Nanobody design against a Caballeronia HEPN domain-containing protein

A glutamate flanked by small nonpolar residues stands out in this mostly helical site on a HEPN domain-containing protein from unclassified Caballeronia. All structures and binding effects here are computed rather than measured, and may be mistaken.

Target: MSSTAQEWVECAAALMRHATTEPQYRTVCSRAYYGAFHAANEFHRRLPAPGTVGRASGRHDQLIQQLCNPMIRPNDAKHALSKAIGLDLITLRNARVRADYHPSENVNHDVAEQSTQLAAKVIRKTT

Starting nanobody (VHH), numbered sequentially along the chain: DVQLQASGGGSVQAGGSLRLSCVASQNISEFFSAGWYRQVPGSQRERVALILLKVIFYAGSVEGRFTISRDNAKNSIYLQMNNLKPEDSAVYYCRARDYDEYWGQGTQVTVSS

Structure prediction before any mutation:
């Protein structure tokens, strides 16, 4: 991997610092999600067993399902943490989907700022 | 261009404390990322502590013992290191980022058993 999850979120933060247009906010959301996804994927890979995929297809949906459905002991601290990361990824993915695929929906400064902040929290949870 | 000056390293016995300081040549209030990394000869630098936006991170090996902070009025980033262990011995580098990445020159920390 040519960039770390931290570097992706730092790139999103750099774009956010001077963003004033909706296309810039949309770009921020996309980059924040990508950084969080990579961090979450690394966290999941370190678990003793993978979570269940269910009917999810595609790399992103499979990871989210696996994080939300961990196959580790329920009293393991990482069990609740995996679910929390999965929920954060859902929020970030929804913002990214709006940003990338729904040009008629509004993506404003607050959405982009919330996405970068949440991505940083995902990195912390996965560290 | 921003210059970072790291200081506060030294030799201590295990269990001791040190406080590292990193002073920036310019206002650091706009940096969204500020942190401390360490390197032992022959190894890659490892992240020790980071403030990214408002989120604080620590390496697992230092959590509970090290505290990162920043003081924008003094253009400074700090690392308080308590209960030091011999494995904490390394050169410590501060790093800050806005659009560009800036590194300090490093300060040596040596912990004897």
């Amino acid at each position: 991997m040519s960039s770390t999850a931290q570097e992706w979120v730092e790139c999103a933060a750099a774009l956010m610092r001077h963003a004033t247009t909706e296309p810039q906010y949309r770009t921020v959301c996309s980059r924040a999600y990508y950084g969080a996804f990579h961090a979450a994927n690394e966290f999941h890979r370190r678990l003793p067993a993978p979570g269940t995929v269910g009917r999810a297809s595609g790399r992103h949906d499979q990871l989210i399902q696996q994080l939300c459905n961990p196959m580790i002991r329920p009293n393991d601290a990482k069990h609740a943490l995996s679910k929390a990361i999965g929920l954060d990824l859902i929020t970030l993915r929804n913002a990214r989907v709006r940003a990338d695929y729904h040009p008629s929906e509004n993506v404003n400064h607050d959405v982009a700022e919330q996405s970068t902040q949440l991505a940083a929290k995902v990195i912390r949870k996965t560290t | 261009d921003v210059q970072l000056q790291a200081s506060g390293g030294g030799s201590v016995q295990a269990g001791g404390s040190l406080r590292l300081s990193c002073v920036a040549s310019q206002n650091i209030s706009e940096f969204f990322s500020a942190g401390w990394y360490r390197q032992v000869p022959g190894s890659q630098r490892e992240r020790v502590a980071l403030i990214l936006l408002k989120v604080i991170f620590y390496a697992g090996s230092v959590e509970g013992r090290f505290t990162i902070s920043r003081d924008n009025a003094k253009n400074s980033i700090y690392l308080q290191m308590n209960n030091l262990k011999p494995e904490d011995s390394a050169v410590y580098y501060c790093r800050a980022r806005d659009y560009d990445e800036y590194w300090g020159q490093g300060t040596q920390v040596t912990v004897s058993s």

That glutamate, target E10, initially forms salt bridges with binder R95 and R97 in CDR3 and a hydrogen bond with S33 in CDR1. The binder's CDR2 lays hydrophobic side chains across target Q6, V9, A13 and the stretch from T116 to R124. Framework residues Y37 and R47 hydrogen-bond to target Q6. Each candidate mutates the best binder so far, called the parent.

Candidate 1. The R95->T + D98->P variant's affinity is estimated to be close to the parent's. In CDR3, T95 gives up the salt bridge to target E10, while position 98 trades glancing contact with target A14 and R17 for a brush with R124. The binder adopts a different pose, so this says little about the bridge's worth in the original one. The parent stays.

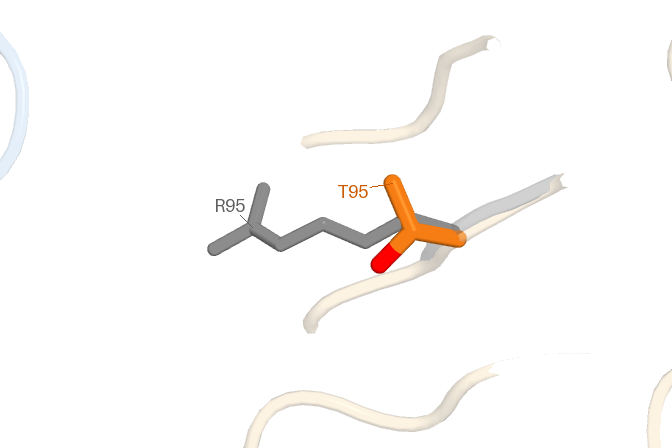
R95->T, with the old binder laid onto the new pose, the old side chain gray and the new orange; target residues, blue in close-ups, are too distant to appear. Here and below, any dashes link polar atoms that lie close in one sampled model; the text counts only contacts that most of the models share.

Candidate 2. The L50->N + F57->W variant probably binds far worse. In the parent's CDR2, L50 rests against target Q6, and F57 against I123 and R124. The variant has no reliable pose. Either the polar amide or the larger ring could spoil the packing, and neither is kept.

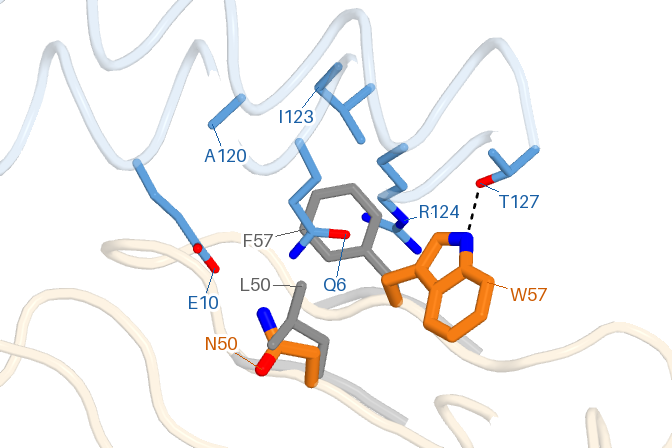
L50->N + F57->W, with target Q6, E10, A120, I123, R124 and T127.

Candidate 3. For F32->L, the predicted result is parity with the parent. This CDR1 side chain still covers target A13 and A14 but shifts from E10 to R17, and binder E30 loses its salt bridge to R17. Covering the two alanines apparently needs no aromatic ring. The parent is unchanged.

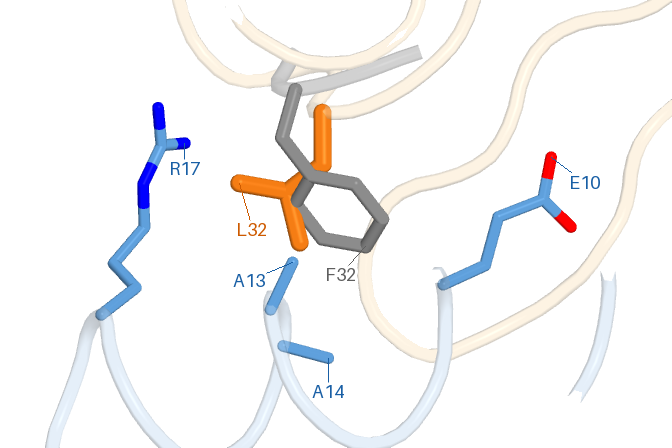
F32->L, with target E10, A13, A14 and R17.

Candidate 4. F57->I + R97->F is modelled as an affinity-enhancing change. I57 keeps the contacts with target I123 and R124 and adds T127. F97 lies against target E10 without the former salt bridge. Binder Y99 also gains target R17, while F32 leaves E10. Better nonpolar packing may outweigh the lost charge pair, though neither mutation can be credited alone. This becomes the parent.

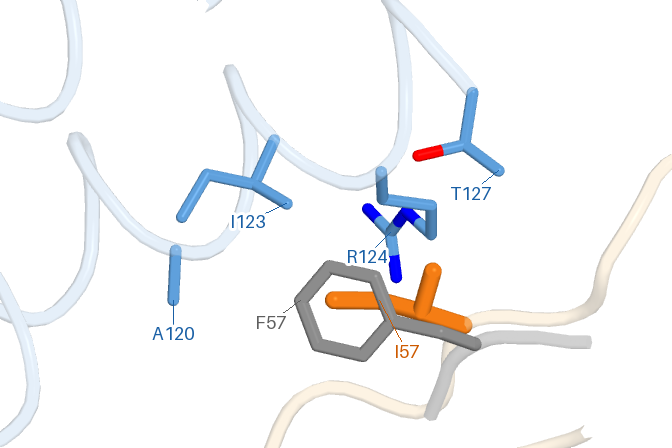
F57->I, with target A120, I123, R124 and T127.

Candidate 5. With F32->L + R95->W, the binder likely ranks far below the parent. L32 meets target A13, A14 and R17 as F32 does, but W95 merely leans on E10 where arginine made a salt bridge. Target R17 loses its bridge to binder E30 and its contact with Y99. Since F32->L was neutral earlier, suspicion falls on W95, which removes the last salt bridge to E10. Both are dropped.

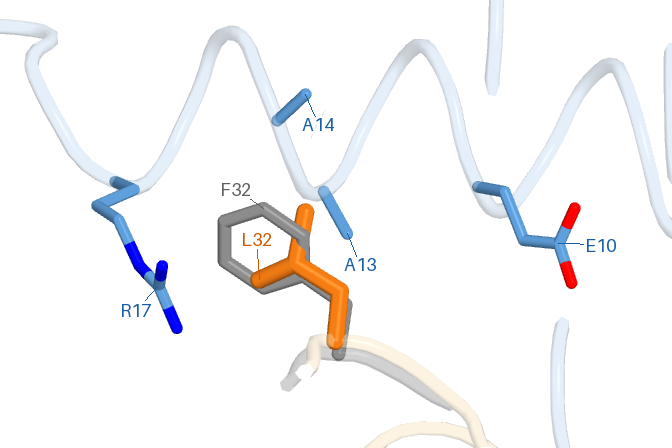
F32->L beside target E10, A13, A14 and R17.

Candidate 6. The F97->H variant's affinity is estimated to be far lower than the parent's. Both rings sit against target E10 from CDR3, so the contacts do not explain the loss. The larger, more hydrophobic phenyl ring may simply fit this surface better. F97 stays.

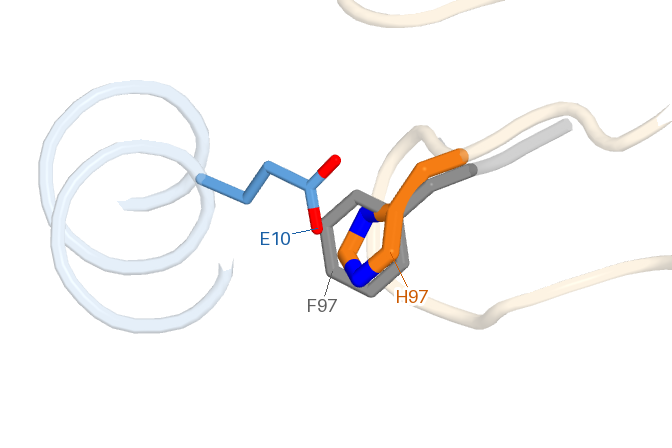
F97->H, with target E10.

Candidate 7. The L52->Y + R95->H variant is expected to bind much worse. The parent's L52, in CDR2, nestles against target V9 and A120, and R95 pairs with E10. The variant cannot be placed with confidence. Tyrosine may be too bulky there, and histidine is shorter than arginine and mostly uncharged, so either could be responsible. Neither is kept.

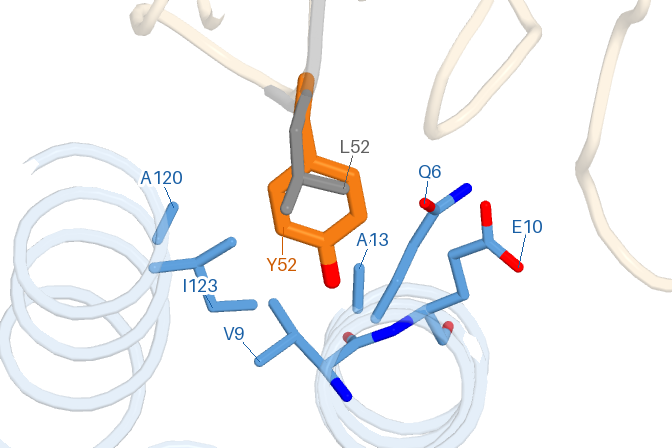
L52->Y laid onto the parent's pose, with target Q6, V9, E10, A13, A120 and I123.

Candidate 8. For F32->V + Y99->D, the computed result is a large loss in binding. In the parent, F32 covers target A13, A14 and R17, while Y99 in CDR3 contacts A14 and R17 and hydrogen-bonds to H18. No dependable pose emerges for the variant. Shrinking both aromatics, and adding an acid on the face that meets target E10, may remove too much support. The parent stands.

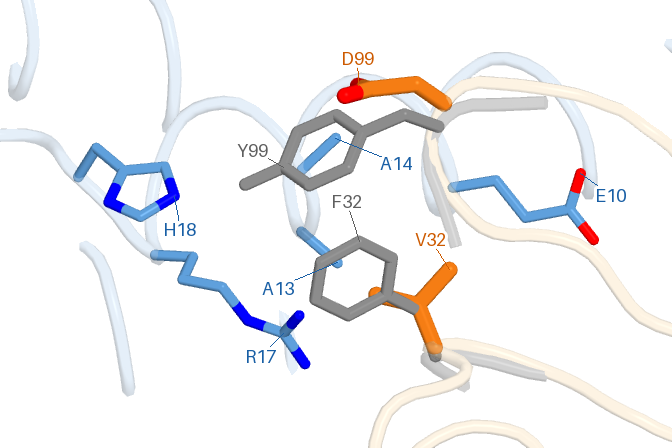
F32->V + Y99->D laid onto the parent's pose, with target E10, A13, A14, R17 and H18.

Candidate 9. S33->G + I57->T is predicted to reduce affinity sharply. The parent's S33 hydrogen-bonds to target E10, and I57 lies against I123, R124 and T127. The variant's placement is uncertain. Glycine has no hydroxyl to offer the glutamate, and threonine is smaller and more polar than isoleucine, but their effects cannot be separated. Both are discarded.

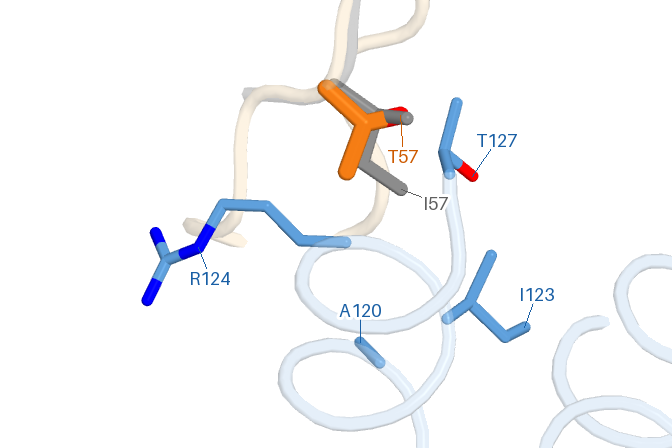
I57->T laid onto the parent's pose, with target A120, I123, R124 and T127.

Candidate 10. With E30->R + A34->V, the binder is expected to rank above the parent. In CDR1, R30 keeps the backbone hydrogen bond to target R17 but loses the salt bridge, and position 34 has no lasting target contact before or after. Binder F32 regains target E10 and L53 gains a backbone hydrogen bond to Q117, while Y99 loses its R17 contact and its hydrogen bond to H18. The benefit may be indirect, perhaps through how the loops settle. Both mutations carry forward.

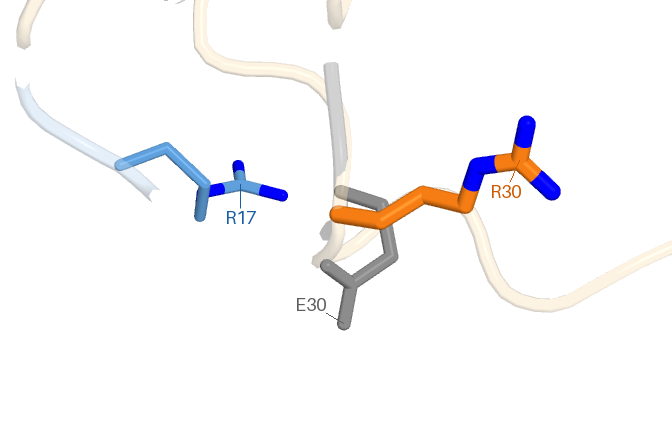
E30->R, with target R17.

Candidate 11. The I57->Y variant's affinity is estimated to be much lower than the parent's. Y57 leaves target I123 and R124, touching M1 and T127. Binder I56 gains a backbone hydrogen bond to R124, but L52 loses A120 and L53 loses its bond to Q117. Phenylalanine was accommodated here earlier, so the hydroxyl's added length and polarity may be what displaces CDR2. I57 stays.

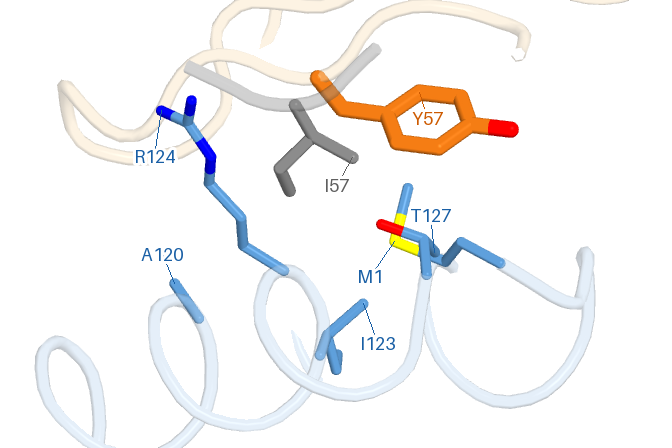
I57->Y, with target M1, A120, I123, R124 and T127.

Candidate 12. The L53->D + Y58->I variant is predicted to bind far worse. In CDR2, L53 fits against target A13 and T116 and bonds to Q117, whereas D53 only grazes T116 and Q117. Position 58 just skims target T127 in either form, which points to the lost leucine packing as the likelier cause. New contacts from binder S29 to R17 and L52 to E10 do not compensate, and the parent is retained.

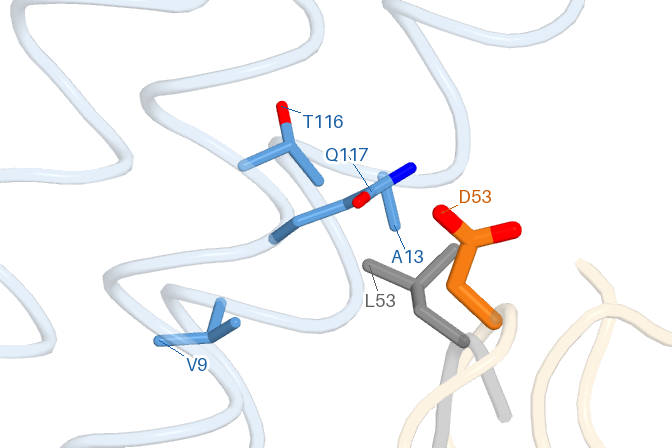
L53->D, with target V9, A13, T116 and Q117.

Candidate 13. For F32->V alone, the predicted result is a gain over the parent. V32 keeps target A13 and A14 and exchanges E10 for R17. Binder L52 now reaches E10, F97 reaches C11, and L53 packs against Q117 instead of hydrogen-bonding to it. A compact side chain may let its neighbours settle closer, although leucine brought no gain in the starting design. Candidate 8's loss therefore probably reflects Y99->D or that earlier parent. V32 is adopted.

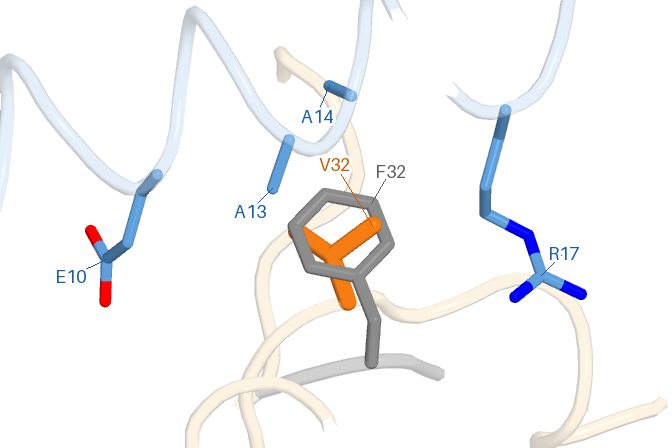
F32->V, with target E10, A13, A14 and R17.

Candidate 14. S29->N is modelled as an affinity-neutral change. This CDR1 position goes from faint contact with target R17 to a backbone hydrogen bond with it. Such a bond may add little if it only replaces one to water. The parent keeps S29.

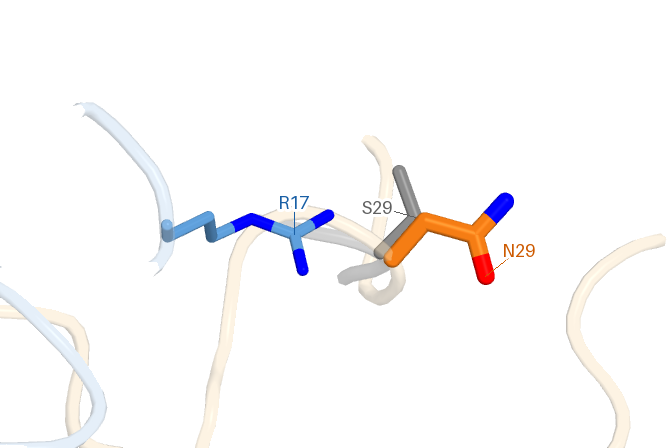
S29->N, with target R17.

Candidate 15. With I57->E, the binder likely ranks below the parent. E57 still rests on target R124 and hydrogen-bonds to T127, but it loses I123 and forms no salt bridge with the arginine. The polar contact seems a poor exchange for hydrophobic packing, and I57 remains.

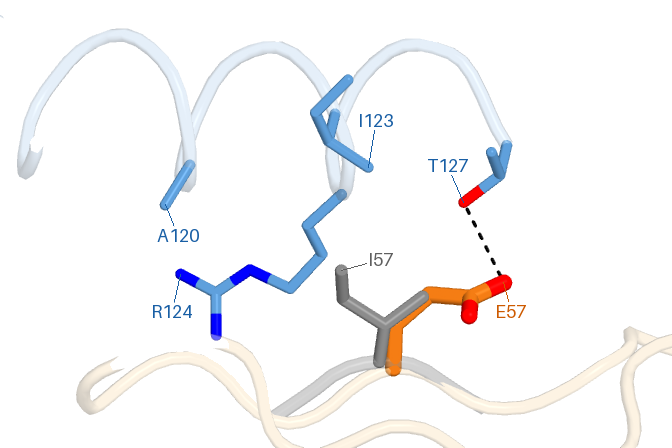
I57->E, with target A120, I123, R124 and T127.

Candidate 16. The L52->H + F97->M variant's affinity is estimated to be far below the parent's. The parent's L52 contacts target V9, E10 and A120, and F97 contacts E10 and C11. The variant yields no trustworthy pose. A polar ring at 52 or a flexible chain at 97 could each loosen this packing. Neither is kept.

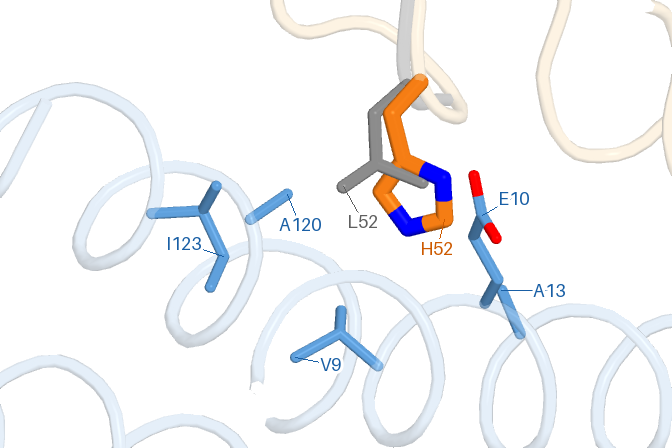
L52->H laid onto the parent's pose, with target V9, E10, A13, A120 and I123.

The best design overall is candidate 13, which carries E30->R + F32->V + A34->V + F57->I + R97->F. It is predicted to bind far better than the starting design, with a confidently modelled interface.

Final sequence: DVQLQASGGGSVQAGGSLRLSCVASQNISRFVSVGWYRQVPGSQRERVALILLKVIIYAGSVEGRFTISRDNAKNSIYLQMNNLKPEDSAVYYCRAFDYDEYWGQGTQVTVSS

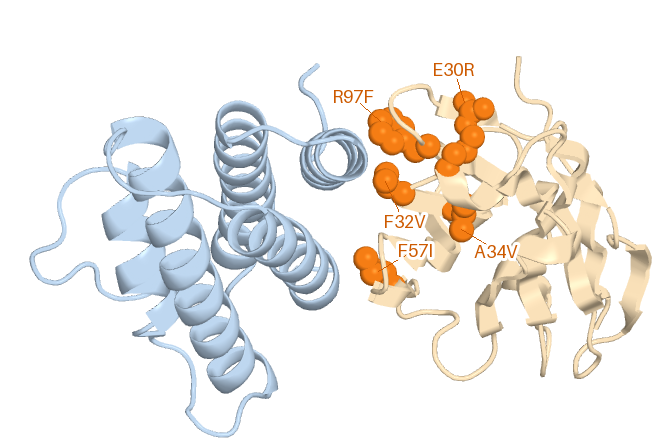
The whole final complex, with the target pale blue, the binder pale orange and side chains that differ from the start as orange spheres.

The predictions favor a binder that gives target E10 a few polar partners and surrounds it with hydrophobic packing. Binder R95 supplies the salt bridge and S33 the hydrogen bond, though neither is tested alone. Beside them, phenylalanine is strongly preferred to histidine at 97, and a compact valine at 32 suits target A13 and A14. R30 and V34 are favored as a pair. Binder Y37 and R47, never mutated, keep their hydrogen bonds to target Q6.

In CDR2, the predictions favor aliphatic side chains: L50 on target Q6, L52 on V9 and A120, L53 on A13 and T116, V55 on A120, K121 and R124, and I57 on I123, R124 and T127. Tyrosine and glutamate at 57 are each disfavored. Paired mutations also argue, less directly, against polar replacements at 50, 52 and 53, glycine at 33, tryptophan or histidine at 95, and aspartate at 99. Binder E101 remains close to target E7, a possible repulsion that no candidate tests.